# Nanobody design against a 4Fe-4S domain-containing protein

A phenylalanine on a loop just past the end of a helix marks the site under review. The target is a 4Fe-4S domain-containing protein from Desulfomonile tiedjei, possibly a single domain of it, and the binder is a nanobody. All structures and binding effects described here are computed, and none is measured.

Target sequence: MIEQEFADIYPLTAENLAEYLPDIDCRECGFSSCIAFAEAIITAEAKVGQCSELAPEIASIIEKLSGFSPQAIPFNVMMESFSPGLIRVGDPDPSSPVIATGNFQETRRLLENILNACGINLFLLMSDTKGYSVDNAVVEKRFTPFEILKVITESEAGSFVNHRNLIIPGLARNISGQIKQSTGWQVAVGPVSGLELPLFLVKEGFANQSENI

Starting nanobody: QVQLVESGGGLVQTGDSLRLSCAASGRTLSDYVMGWFRQAPGKERELVAAISRSGEFSYYADFAKGRFTISRDNAKNMLYLRMSSLKPEDTAVYYCAALKRYRPLKSVSDVDYWGQGTQVTVSS

Modelled complex:
Amino acid sequence: MIEQEFADIYPLTAENLAEYLPDIDCRECGFSSCIAFAEAIITAEAKVGQCSELAPEIASIIEKLSGFSPQAIPFNVMMESFSPGLIRVGDPDPSSPVIATGNFQETRRLLENILNACGINLFLLMSDTKGYSVDNAVVEKRFTPFEILKVITESEAGSFVNHRNLIIPGLARNISGQIKQSTGWQVAVGPVSGLELPLFLVKEGFANQSENI
Amino acid sequence: QVQLVESGGGLVQTGDSLRLSCAASGRTLSDYVMGWFRQAPGKERELVAAISRSGEFSYYADFAKGRFTISRDNAKNMLYLRMSSLKPEDTAVYYCAALKRYRPLKSVSDVDYWGQGTQVTVSS
């Protein structure tokens, strides 16, 4: 059994979660620090509502994420894929984010489930990853500027949005410049974990949420 | 807490370009989603453009697409709006706006802090 498996939806670590806490270590939640509180949330030993200083929007997302487990996808496993293209998650509008990913069926379904549970509205730009999950495709050099340009062009993604901002997977950071050069879009590097994505978007203030409460 | 002061407005001709600035004081601008709104005579105040806290994400009202560019310089505590290909219908008071809450800046009701506004007049 391989102890370390690659997954498009990496687990949310206490360090990742602590980035979204107030970072004041007031100890009113009953823990010695915000990082200790984050560890307790991850292990289900604390509830996010124990922090009175946390913005309701962030607290709501953290609570919804507690219902998800990370999924490991074995390296080199090839599975069913959707056709490449632009997909709506929730009810996005022209200002909603565009997230580049692969067309791998299992990763798309899991990401959609996370985003819908958090009420996040956005577009997924699914490039052809040749039967690999997006993170495995990055490692195997199958998540490429060419495939991203191709899907942007063929889906006419630019006609659905009022911006040219693209968020790419965290593991693809080394090709962000090439993607920008090839597509002409501004490129931001998203988190490595898909479970962090809702927090990242809400903190930036560009997530189009349905029913934040 | 944060105070916002716009500058750069004035009288210009159709087809001209203009750059608006918004200086922030009292708080670091990076804590806010920022935007520009405008209000033409007899009309409701409307969103022109918005930009994320990091400046990596921005979006525009339909009338602004292709002509206006929002940007920010968090190190200088400044927000900008570059307007090109100006038309008489762009005549309005332009307001700098800041939102501290964690939600998109899309309407007047989302705004936590306003600037005083700067007049832009575009003549035929």

Numbering runs sequentially along each chain and follows no antibody scheme. The phenylalanine is target Phe206, which the binder's CDR2 loop meets through Ser52, Phe57 and Tyr59. In CDR3, Tyr102 lies against target Ala55, Glu57, Ile58, Val202 and Lys203, Pro104 rests on target Ala207 and Asn208, and Lys106 forms a salt bridge with target Asp93.

Each trial makes substitutions in the template, meaning the best design so far, and is compared with it.

## Across the binding loops

Trial 1 changes valine 33 to isoleucine, tyrosine 59 to glutamate and tyrosine 102 to histidine, and is a predicted regression from the template. Val33 only grazes the target, but Tyr59 lies on target Ser95 and Phe206, and Tyr102 covers its largely helical patch. The variant has no reliable pose. Losing both tyrosines is a plausible cause, though the substitutions cannot be separated.

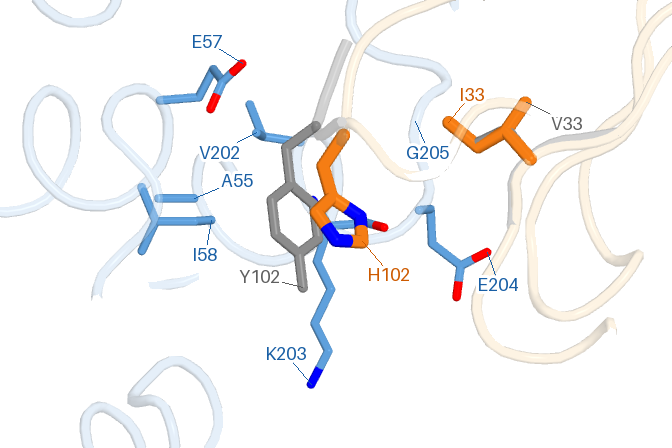
Tyrosine 102 to histidine and valine 33 to isoleucine, laid onto the template's pose near target Ile58, Val202 and Gly205, with old side chains gray, new ones orange and target residues blue. These views use one predicted model apiece and draw its polar contacts as dashes; the text follows the consensus of the predictions, so the two can differ.

With serine 52 to asparagine and tyrosine 102 to serine in trial 2, predicted binding is worse. Ser52 hydrogen-bonds to target Glu204 and sits against Phe206, where a larger amide may fit poorly. Serine at 102 is too small to cover what the ring covers. No dependable placement emerges to tell these explanations apart.

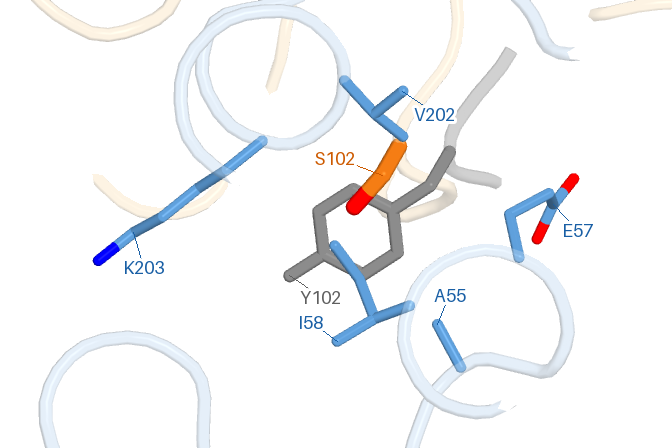
Tyrosine 102 to serine, beside target Ala55, Glu57, Ile58, Val202 and Lys203.

For trial 3, phenylalanine 57 to serine, tyrosine 59 to serine and lysine 106 to histidine, the computed call is worse. The binder's Phe57 spans target Asn165, Ile167, Ala188, Phe200, Glu204 and Phe206. Both aromatic neighbors of Phe206 go at once, along with the lysine that pairs with target Asp93, and the modelled pose becomes uncertain.

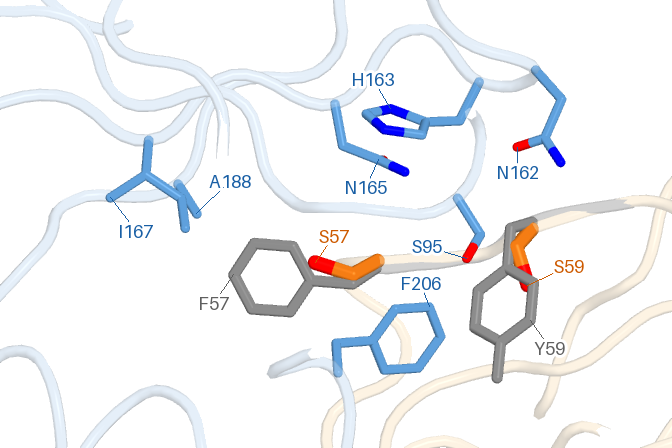
Phenylalanine 57 to serine and tyrosine 59 to serine, laid onto the template's pose near target Ser95, Ile167 and Phe206.

Trial 4, tyrosine 59 to aspartate with tyrosine 102 to lysine, is modelled as a step back from the template. Charged side chains replace rings that pack on target Phe206 and on Ile58 and Val202. Burying charge against nonpolar surface is generally costly, which could explain why the variant finds no settled position.

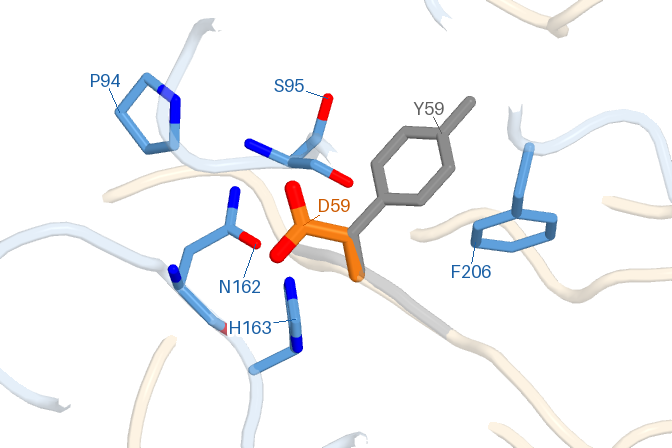
Tyrosine 59 to aspartate, laid onto the template's pose near target Ser95, His163 and Phe206.

Under trial 5's arginine 53 to serine, glutamate 56 to isoleucine and tyrosine 102 to arginine, binding is expected to be worse. In the template, Arg53 hydrogen-bonds to the backbone of target Lys203, and Glu56 rests on target Ala188. Arginine at 102 could in principle pair with target Glu57, but there is no trustworthy pose to show it.

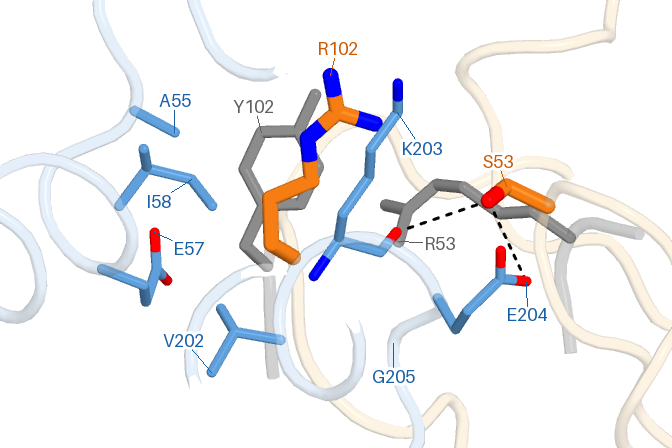
Tyrosine 102 to arginine and arginine 53 to serine, near target Glu57, Val202, Lys203 and Glu204.

Proline 104 to arginine, alone in trial 6, draws a prediction of worse. The compact proline fits against target Ala207 and Asn208 and restrains the CDR3 backbone. Arginine brings length, flexibility and charge, and the complex is no longer placed with confidence. The starting design remains the template.

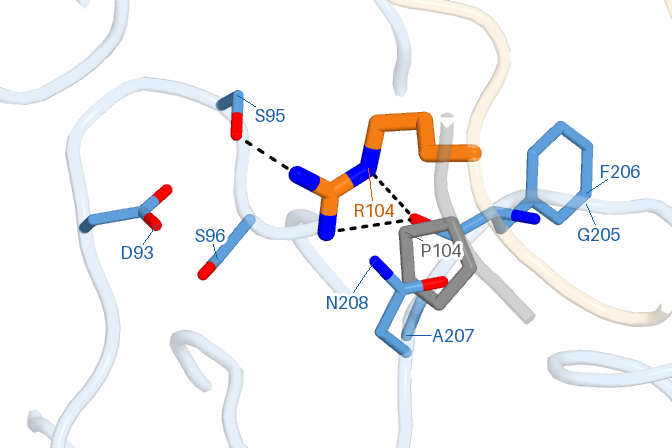
Proline 104 to arginine, beside target Ser95, Phe206, Ala207 and Asn208.

## Between the target's strands and Phe206

Trial 7 changes phenylalanine 57 to glutamine and is a predicted regression. The ring bridges the target's strand residues Ile167 and Ala188 to Phe200 and Phe206. Glutamine has reach, but its polar tip probably suits these nonpolar neighbors badly, and the pose is left unresolved.

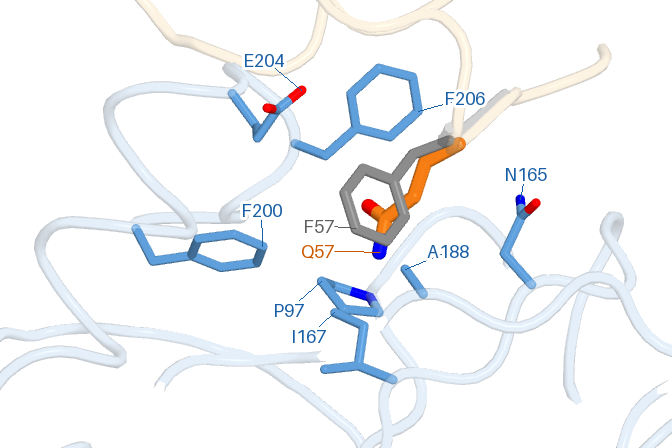
Phenylalanine 57 to glutamine, laid onto the template's pose among target Ile167, Ala188, Phe200 and Phe206.

With phenylalanine 57 to valine in trial 8, modelled binding is worse. Valine keeps the nonpolar character but is short and branches next to the backbone, so it may fail to reach the surface that the ring covers. This variant also lacks a convincing pose.

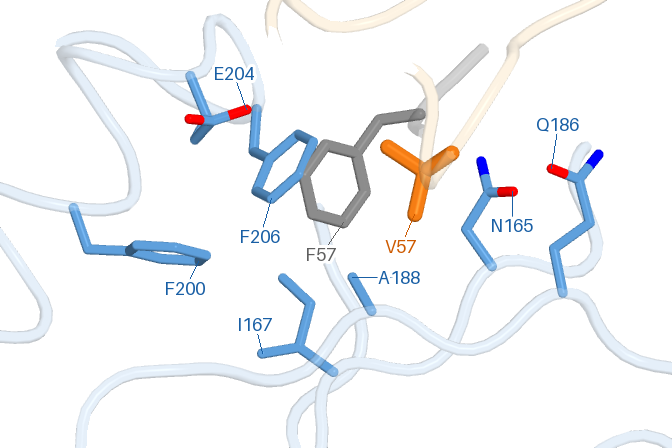
Phenylalanine 57 to valine, facing target Asn165, Ile167, Ala188 and Phe206.

For phenylalanine 57 to methionine, trial 9, the computed call is far better. Met57 keeps the packing on target Asn165, Ile167, Ala188, Glu204 and Phe206 and gives up Phe200, while the binder's framework Lys65 leaves target Asn162. The contacts alone do not explain so large a gain. A long, flexible, nonpolar chain may simply settle here more easily than a rigid ring. This variant becomes the template.

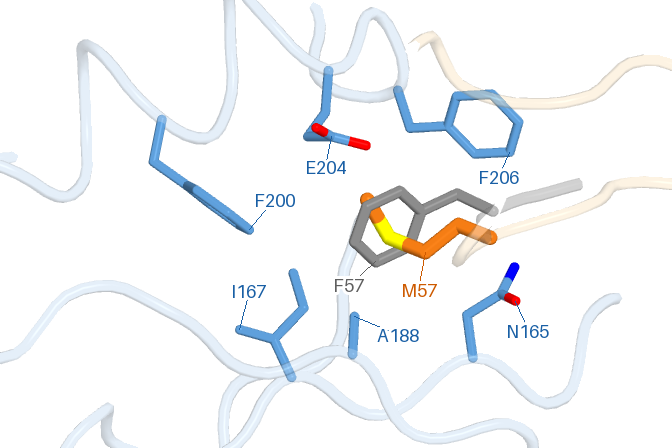
Phenylalanine 57 to methionine, among target Asn165, Ile167, Ala188, Phe200 and Phe206.

## CDR3 along the Phe206 loop

Trial 10, arginine 103 to glycine, is predicted to fall behind the template. Arg103 only brushes target Gly205, and glycine comes near target Val202, Gly205, Ala207 and Asn208 without engaging any firmly. No clear contact is lost, so the cause is uncertain, though a looser CDR3 backbone is one possibility.

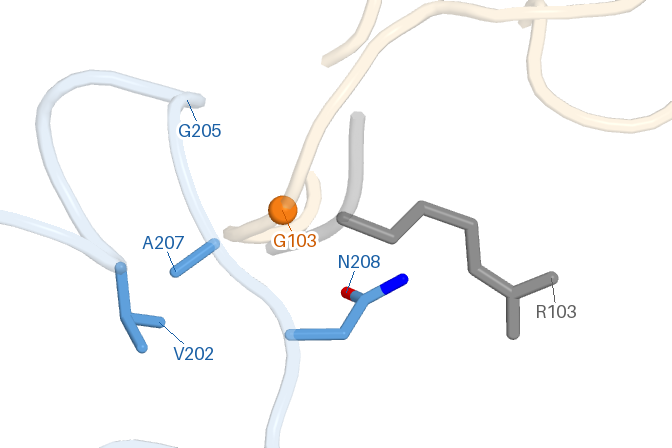
Arginine 103 to glycine, near target Val202, Gly205, Ala207 and Asn208.

Under threonine 28 to proline and proline 104 to glutamine in trial 11, predicted binding is better. Gln104 keeps the proline's packing on target Phe206, Ala207 and Asn208 and adds hydrogen bonds to the backbones of Ser95 and Phe206. It also bonds to Asn208 through both its side chain and its backbone. The binder's Ser52, meanwhile, loses hold of target Glu204.

Position 28, in CDR1, makes no steady contact before or after, so the glutamine is the likelier source of the gain, although it is not isolated. Both substitutions enter the template.

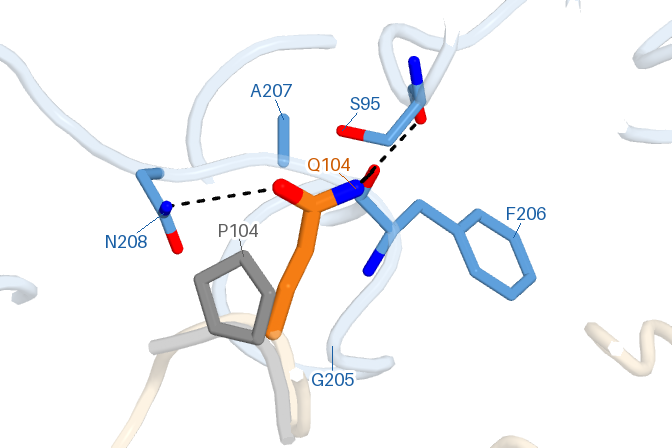
Proline 104 to glutamine, beside target Ser95, Phe206, Ala207 and Asn208.

## The packing surfaces on either side of Phe206

Methionine 57 to alanine, trial 12, is computed to be far worse. Alanine still touches target Asn165 and Phe206 but no longer reaches Ile167 or Ala188, and the binder's Gln104 loses its side-chain hydrogen bond to target Asn208. Together with the valine result, this suggests that position 57 needs enough nonpolar length to cover the strands.

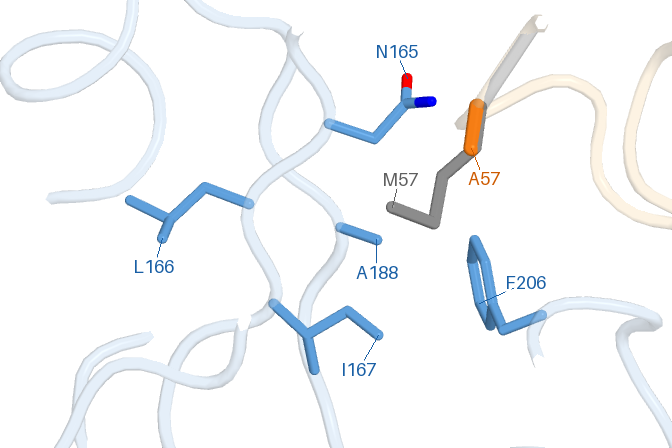
Methionine 57 to alanine, facing target Asn165, Ile167, Ala188 and Phe206.

Trial 13 changes tyrosine 59 to arginine and tyrosine 102 to threonine, and is a large predicted regression. Arg59 lies on target Phe206, whereas Tyr59 in this template lies on His163. Thr102 gains a hydrogen bond to target Glu57 and keeps Val202, but gives up Ala55, Ile58 and Lys203.

Elsewhere, the binder's Ser52 and Met57 regain target Glu204 and its Val33 meets target Gly205, while Gln104 loses its hydrogen bonds to target Ser95 and Asn208. The new contacts appear not to repay the loss of broad packing and of Gln104's bonds, though neither substitution can be blamed alone.

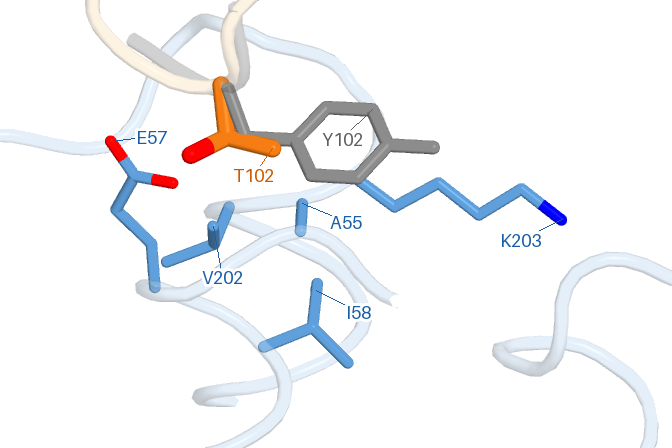
Tyrosine 102 to threonine, beside target Ala55, Glu57, Ile58, Val202 and Lys203.

## Backbone contacts and the polar rim

With glutamate 56 to serine, serine 58 to alanine and arginine 103 to glycine in trial 14, binding is expected to be better. Ser56 only grazes target Ala188, on which the glutamate packs, and the change removes a negative charge near target Glu204. Ala58 keeps the backbone hydrogen bond to target Asn165, which needs no hydroxyl. Gly103 replaces the arginine's glancing contacts with a backbone-to-backbone hydrogen bond to target Val202.

The same glycine is unfavorable alone in trial 10, where it makes no such bond. It may depend on its new neighbor Gln104, or the CDR2 substitutions may supply the gain. All three are carried forward.

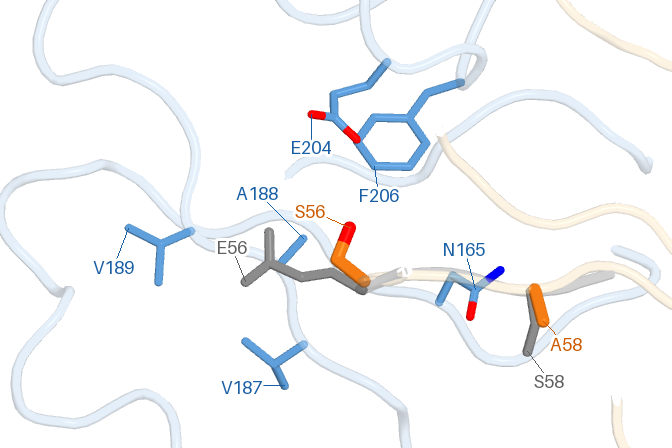
Glutamate 56 to serine and serine 58 to alanine, near target Asn165, Ala188, Glu204 and Phe206.

For arginine 101 to tyrosine, trial 15, the modelled call is far worse. Arg101 makes only slight contact with target Glu57 and Asn208, and tyrosine keeps just the slight contact with Glu57. The binder's Tyr102 also stops packing on that glutamate. These shifts are small for so large an effect. The arginine may attract Glu57 at a distance or help hold CDR3 in shape.

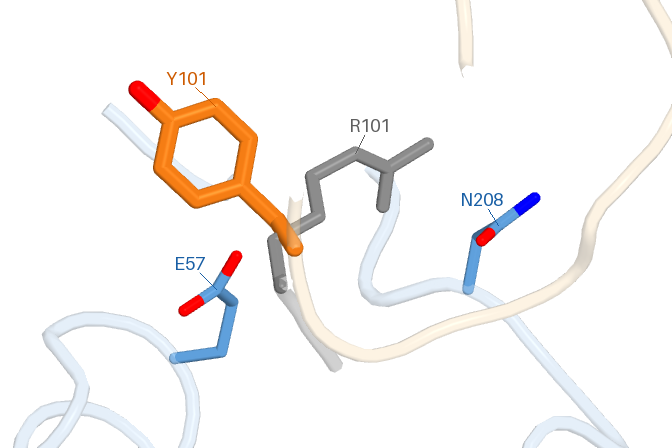
Arginine 101 to tyrosine, near target Glu57 and Asn208.

Trial 16, glutamine 104 to arginine, is predicted to lose ground against the template. Arg104 hydrogen-bonds to target Ser95 and keeps its own backbone bond to Asn208. It gives up the bond to the Phe206 backbone, along with the side-chain bond and packing on Asn208, and the binder's Lys106 loses its bond to Ser95. As in trial 6, arginine seems too long for this spot, and unlike an amide, its side chain cannot accept hydrogen bonds.

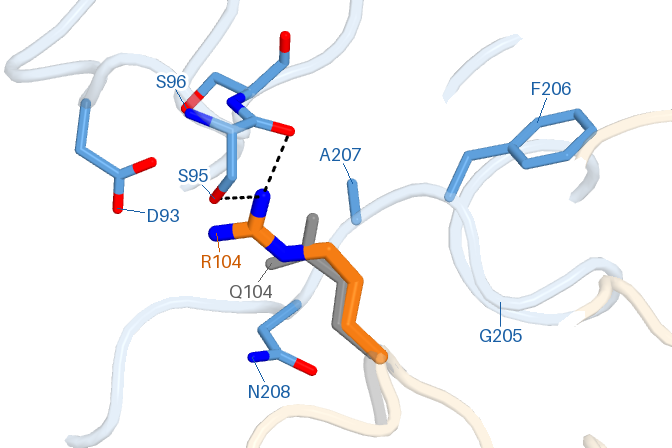
Glutamine 104 to arginine, beside target Asp93, Ser95, Phe206 and Asn208.

Under arginine 53 to proline, arginine 101 to asparagine and lysine 106 to glycine in trial 17, computed binding is far worse. In the template, Arg53 bonds to the backbones of target Lys203 and Glu204, Arg101 sits near target Glu57, and Lys106 engages target Asp93 and Ser95. Proline has no backbone NH to donate, glycine cannot form a salt bridge, and all three positive charges disappear. With no reliable pose, their shares of the loss are unknown.

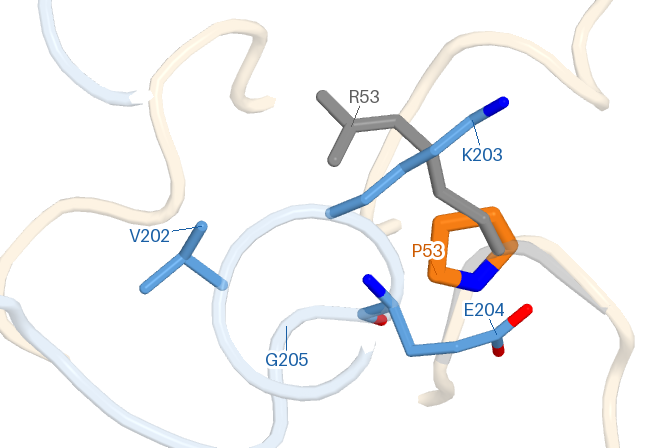
Arginine 53 to proline, laid onto the template's pose beside target Val202, Lys203, Glu204 and Gly205.

## What the target wants from a binder

The best design overall is the template from trial 14, which has a confidently modelled interface and is predicted to be far better than the start. It differs from the start by Pro28, Ser56, Met57, Ala58, Gly103 and Gln104.

Final nanobody: QVQLVESGGGLVQTGDSLRLSCAASGRPLSDYVMGWFRQAPGKERELVAAISRSGSMAYYADFAKGRFTISRDNAKNMLYLRMSSLKPEDTAVYYCAALKRYGQLKSVSDVDYWGQGTQVTVSS

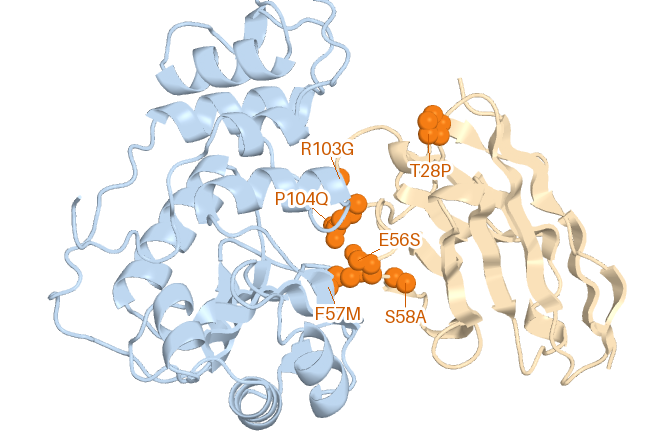
The whole final complex, with the target pale blue, the binder pale orange and the side chains that differ from the start as orange spheres.

The predictions favor a binder that surrounds target Phe206 with packing and hydrogen-bonds to the backbone around it. The clearest preference is for a long, flexible, nonpolar side chain at binder position 57, where methionine covers target Asn165, Leu166, Ile167, Val187, Ala188 and Phe206. At 104 they favor glutamine, whose neutral amide suits the target's Ser95, Phe206 and Asn208.

They also favor keeping Tyr102 on the patch around target Ile58 and Val202, and Tyr59 against target His163 and Phe206. Every replacement of either fares worse, although always alongside other substitutions. Among the polar contacts, Arg101 is best left near target Glu57, and the best design retains Arg53 and Ser54 on target Lys203 and Glu204, and Lys106 on target Asp93 and Ser95. Small residues at 56, 58 and 103 are supported only as a group, with 58 and 103 bonding through their backbones.

The predictions argue against short or polar side chains at 57, arginine at 104, tyrosine at 101, and glycine at 103 on its own beside Pro104. They also discourage trading the interface tyrosines for small or charged residues, or removing the basic residues at 53, 101 and 106 together.